# Minibinder variants against a YolD-like protein

The target was a YolD-like family protein from Bacillaceae.

Target sequence: MTQDRMGRGIIKWQPFASIPQQFKGIAEIIDNQKKVPHPILNDDEQERINYILVEAVERKNDVSLVYWVKGSIETAIGKIKKVDGINASINFVDKYDSIRTISMISIVDVISII

Starting binder: QRAVEGFRVLMREFRRGPPDTKAEAIRIGRRVARDYPEYEELLIALIFQFWQLRMLEKRLANGANQ

All structures and binding effects here were predicted, not measured, and may be mistaken.

## The binder's ends and helix faces

The first candidate combined Gln1→Ser and Glu57→Leu. Gln1 had made a backbone hydrogen bond to target Glu58, while Glu57 sat near target Asp43. The pair was predicted to be advantageous and became the running best. Ser1 also bonded to Glu58, and Leu57 rested against target Ile40. Trading charge repulsion for hydrophobic contact plausibly helped, though neither mutation was tested alone.

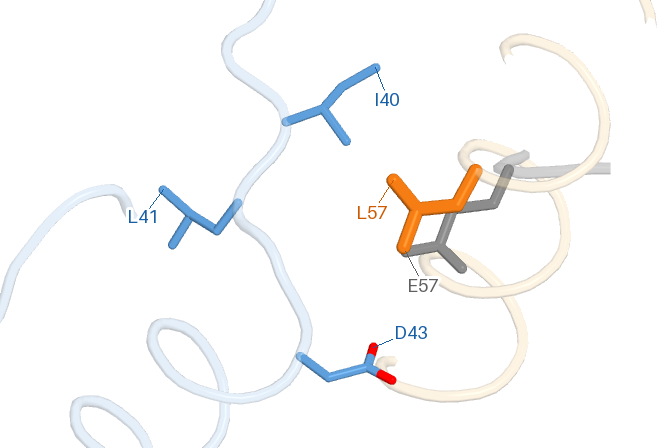
Glu57→Leu, with the old side chain gray, the new one orange, and target Ile40, Leu41 and Asp43 blue. In every panel, a dashed line is a polar contact in that particular model; some don't hold up in repeat predictions, and the text doesn't count them.

Ala3→Leu and Phe50→Asn replaced an alanine touching target Glu58 and a ring lying against target Gln46 and Glu47. Computed binding went down sharply. Leu3 reached target Val54, but binder Ser1 and Arg2 lost their bonds to Glu58, and Asn50 found no lasting partner. Both crowding and lost packing may have contributed.

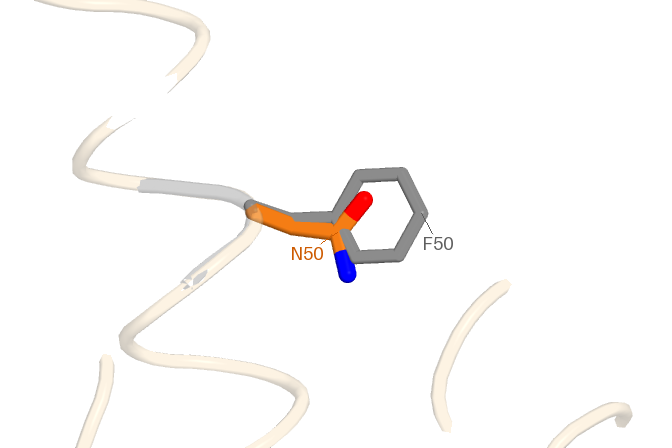
Phe50→Asn, with the old binder overlaid on the new pose and no target residue near enough to draw.

Next came Arg15→Lys and Arg30→Lys. Arg15 had formed a salt bridge with target Glu47, whereas Arg30 only grazed target Ile86. The mutations were predicted to be tolerated, without displacing the running best. Lys15 kept the bridge and Lys30 made no consistent contact, suggesting that either positive side chain served.

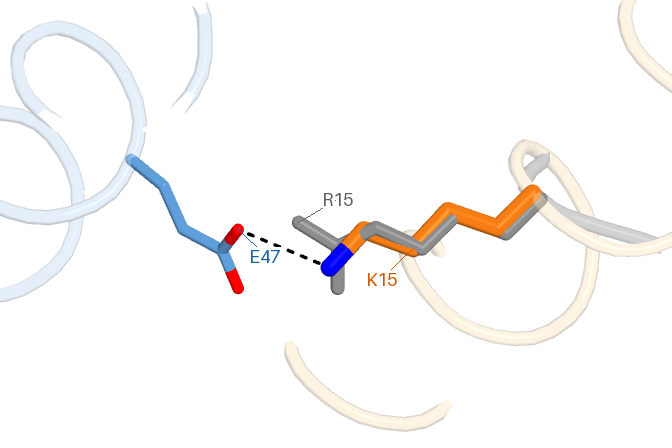
Arg15→Lys beside target Glu47, with the old binder overlaid on the new pose.

Arg30→Lys returned alongside Gln49→Phe. Gln49 had nestled among target Gln46, Met104 and Ile105, hydrogen bonding to Asn50 and the Met104 backbone. This candidate was far less likely to bind, by the model. No reliable bound arrangement emerged. Since Lys30 had appeared harmless, the likelier cause was phenylalanine, whose ring cannot make those bonds.

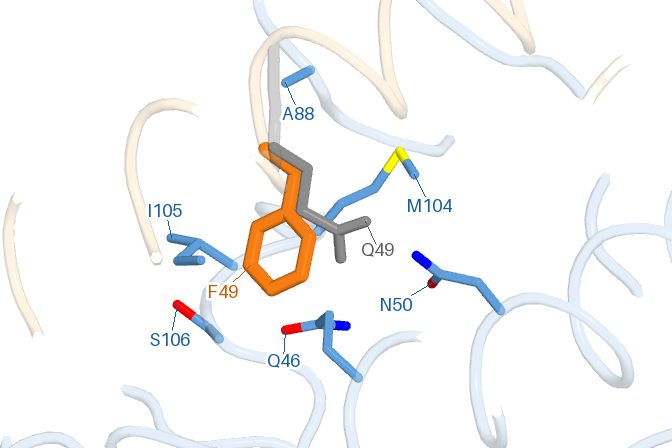
Gln49→Phe overlaid on the earlier pose, near target Gln46, Asn50, Met104 and Ile105.

## Around target Tyr51, Glu58 and Glu47

Ser1→Asn and Val4→Tyr altered a serine bonded to target Glu58 and a valine touching target Tyr51 and Glu55. Together they were expected to hurt considerably. Tyr4 retained only Tyr51, Asn1 scarcely reached Glu58, and binder Arg2 lost its bond there. The larger residues may have unseated the start of helix 1.

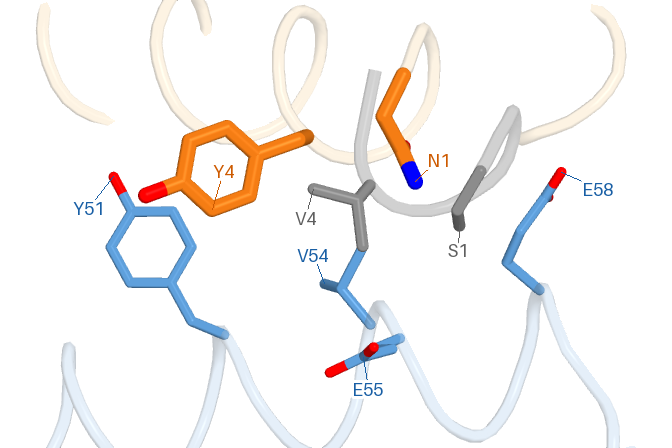
Val4→Tyr and Ser1→Asn with target Tyr51, Val54, Glu55 and Glu58.

Arg15→Tyr changed the salt bridge partner of target Glu47, while Tyr39→Lys replaced a loop residue that leaned on and hydrogen bonded to target Glu58. The combination was predicted to destabilize the complex greatly. Tyr15 bonded to target Asp43, and Lys39 paired with Glu58, which lost its bond to binder Arg2. Apparently the new polar contacts could not repay the lost bridge and aromatic packing.

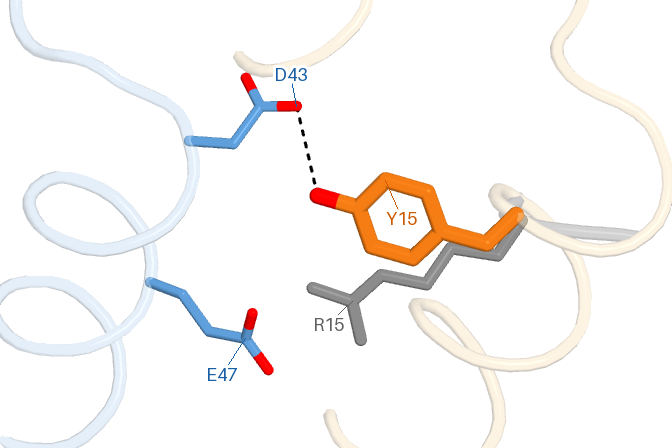
Arg15→Tyr with target Asp43 and Glu47.

## Along helix 3 and the adjoining helix 1

Phe48→Val and Leu56→Met both lay in helix 3, where Phe48 had covered target Ile86, Asn87 and Ala88, and Leu56 touched target Ile40. Computed binding went up, and both mutations joined the running best. Val48 kept only Ala88, binder Lys22 settled against Ile86, and Met56 spanned target His38, Ile40 and Ile105. Methionine's flexible reach or the room left by valine could explain the gain.

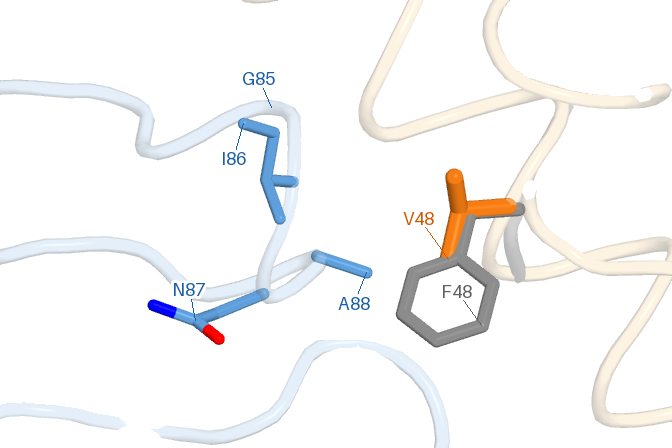
Phe48→Val with target Gly85, Ile86, Asn87 and Ala88.

Another candidate carried Phe7→Tyr and Gln49→Pro. Phe7 had lain across target Glu47, Asn50, Tyr51 and Val54, and Gln49 bonded to Asn50 and Met104. The predicted effect was severely damaging. Tyr7 added a bond to Asn50, but Pro49 lost both of glutamine's, and binder Ala45 and Leu46 shed contacts. Proline, lacking a backbone amide hydrogen, may also have distorted the helix.

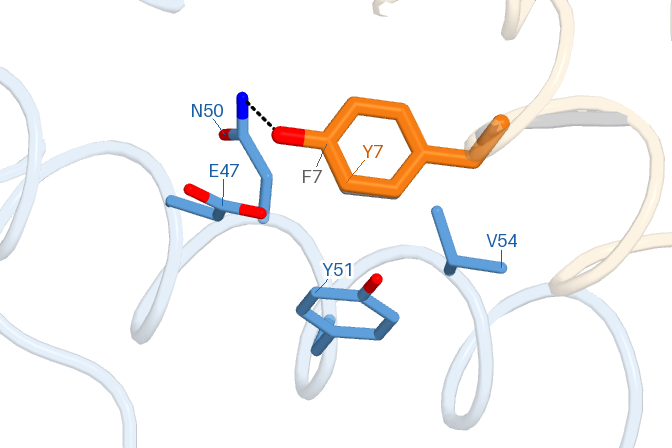
Phe7→Tyr with target Glu47, Asn50, Tyr51 and Val54.

Leu42→Met and Ala45→Val changed neighbouring turns of helix 3: Leu42 had touched target Val54 and Val57, and Ala45 target Gly85 and Met104. By the model, binding became much less likely. Both new residues reached target Val83, giving up Val57 and Met104 respectively, and binder Lys22 left target Ile86. This snug patch seemed sensitive to shape, even among hydrophobic residues.

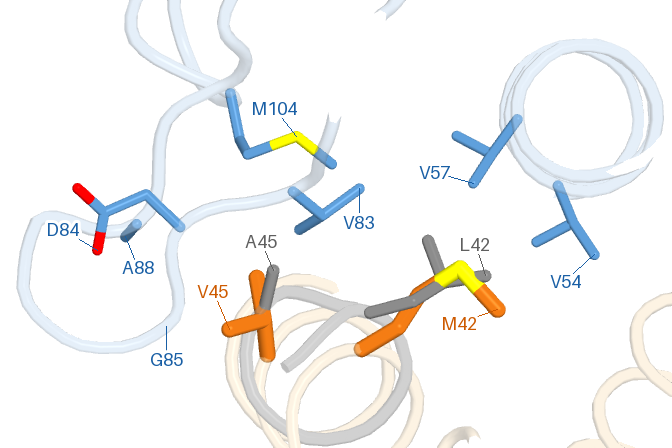
Ala45→Val and Leu42→Met near target Val54, Val57, Val83, Gly85 and Met104.

Ala3→Ile and Leu42→Trp enlarged the alanine beside target Glu58 and the leucine on target Val54 and Val57. Computed binding fell steeply. The binder could not be placed with confidence, so overcrowding remained only a plausible explanation.

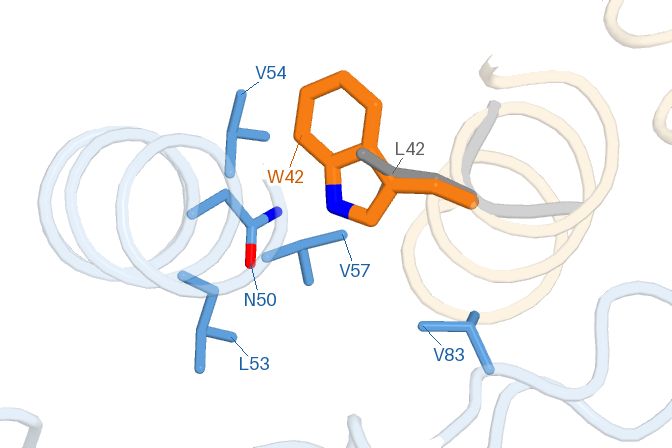
Leu42→Trp overlaid on the earlier pose, near target Val54, Val57 and Val83.

With Ala45→Tyr and Leu53→His, the binder exchanged its alanine against target Gly85 and Met104, and its leucine against target Gln46. Strong destabilization was predicted. Tyr45 reached widely, including to target Val83, Ser89 and Ile90, while His53 bonded to target Asp43 and the Leu41 backbone. However, binder Leu46 lost its contact with Met104, and Gln49 its bond there. The added contacts probably came at the expense of the existing fit.

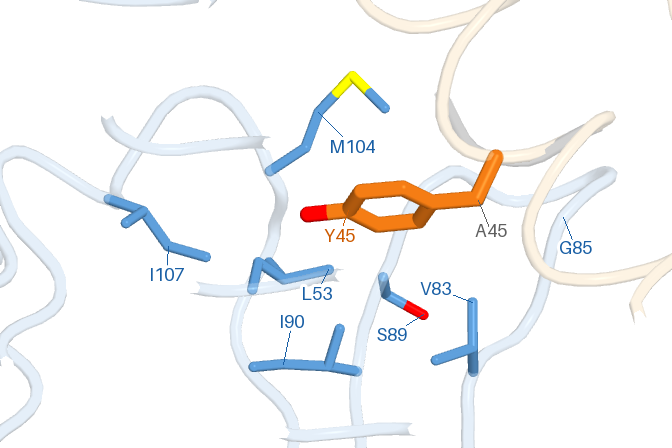
Ala45→Tyr near target Val83, Gly85, Ser89, Ile90 and Met104.

## Around target Gln46 and Asn50

Ile44→Gly removed a side chain resting on target Gly85, and Phe50→Met replaced the ring over target Gln46 and Glu47. Computed binding was essentially unchanged, and the running best stayed. Gly44 only brushed Gly85, as Met50 did target Asn50, but binder Arg8 and Met11 gained interactions with target Tyr51. Helix 1 may have compensated.

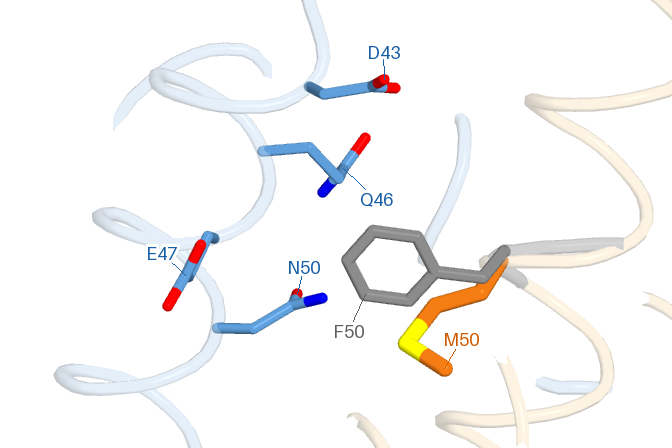
Phe50→Met with target Asp43, Gln46, Glu47 and Asn50.

Arg15→Gly and Gln49→Arg revisited the salt bridge to target Glu47 and the hydrogen bonds to target Asn50 and Met104. The pair was expected to hurt badly. Arg49 preserved those bonds and added one to target Gln46, but Gly15 lost the bridge, and binder Phe7, Arg8 and Leu46 lost some packing. Missing charge, glycine's flexibility or arginine's bulk could each have been responsible.

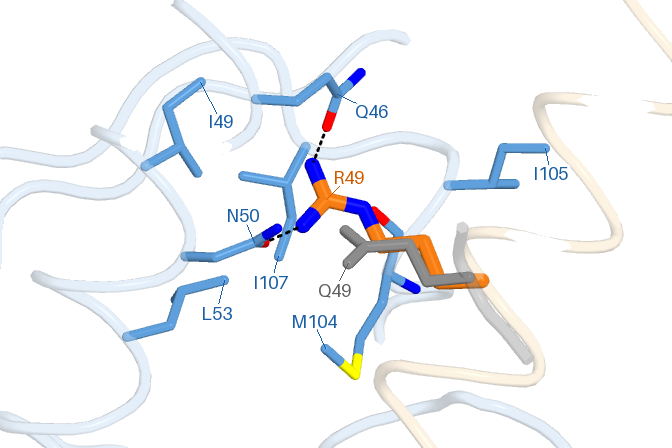
Gln49→Arg near target Gln46, Asn50, Met104 and Ile105.

## The hydrophobic patches at target Ile40 and Val54

Ala45→Gln lengthened the residue facing target Gly85 and Met104, while Met56→Ile shortened the one spanning target His38, Ile40 and Ile105. This was predicted to be highly damaging. No dependable complex was available to explain why, although glutamine may have been too large and isoleucine too short.

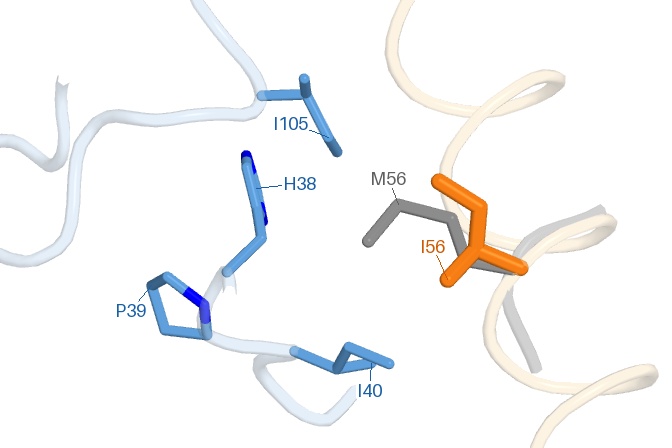
Met56→Ile overlaid on the earlier pose, with target His38, Pro39, Ile40 and Ile105.

Ala3→Arg and Leu42→Met again changed the binder's contacts with target Glu58, Val54 and Val57. The modelled likelihood of binding dropped a long way. Both residues kept their partners, with Arg3 adding Val54 and Met42 adding target Val83, while binder Arg8, Gln49 and Gln52 lost some packing. The local contacts did not explain so large a decline.

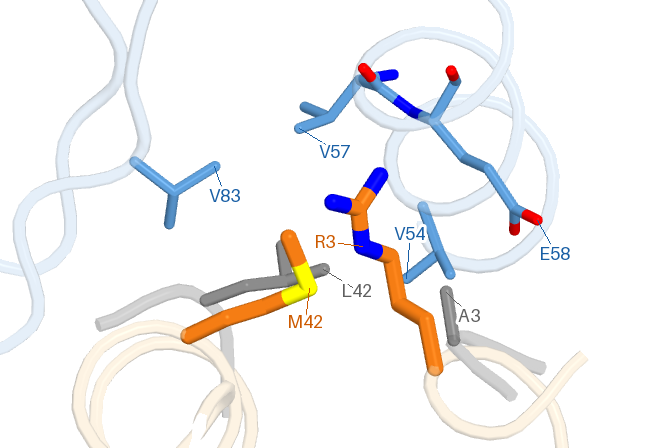
Leu42→Met and Ala3→Arg with target Val54, Val57, Glu58 and Val83.

Leu46→Tyr and Leu57→Ile replaced one leucine seated among target Asn50, Val54 and Met104, and another on target Ile40. They were predicted to destabilize the complex severely. The binder's placement was uncertain, but tyrosine may have overfilled its site, and isoleucine generally suits a helix less well than leucine.

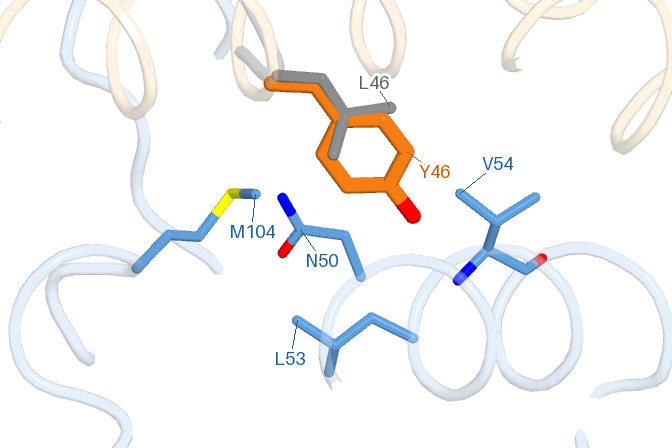
Leu46→Tyr overlaid on the earlier pose, with target Asn50, Leu53, Val54 and Met104.

## The whole interface

The best design overall carried Gln1→Ser, Phe48→Val, Leu56→Met and Glu57→Leu, and was far more likely to bind than the start, by the model.

Final binder: SRAVEGFRVLMREFRRGPPDTKAEAIRIGRRVARDYPEYEELLIALIVQFWQLRMMLKRLANGANQ

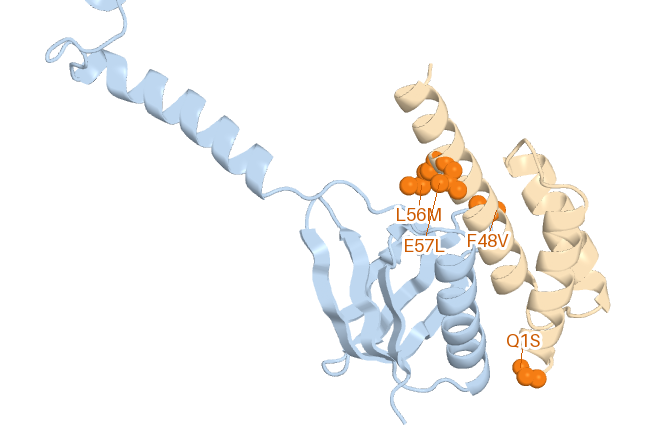
The final complex, with the target pale blue, the binder pale orange and side chains that differ from the start as orange spheres.

Because mutations came in pairs, preferences at single positions remained inferences. The predictions favored a closely fitted hydrophobic core on binder helix 3: leucines at 42 and 46 against target Val54, and a small alanine at 45 against target Gly85 and Met104. Beside these, they favored glutamine at 49, bonding to target Asn50 and the Met104 backbone. Farther along, nonpolar Met56 and Leu57 suited target Ile40 and kept negative charge away from target Asp43.

Elsewhere, the favored binders kept a positive residue at 15 for target Glu47, Phe7 across the target helix, a hydrophobic residue at 50, and compact Ala3 and Val4, with Tyr39, around target Tyr51 and Glu58. The predictions argued against added bulk at binder positions 3, 42, 45 and 46, against replacing Gln49, and against gaining new contacts by disrupting established ones.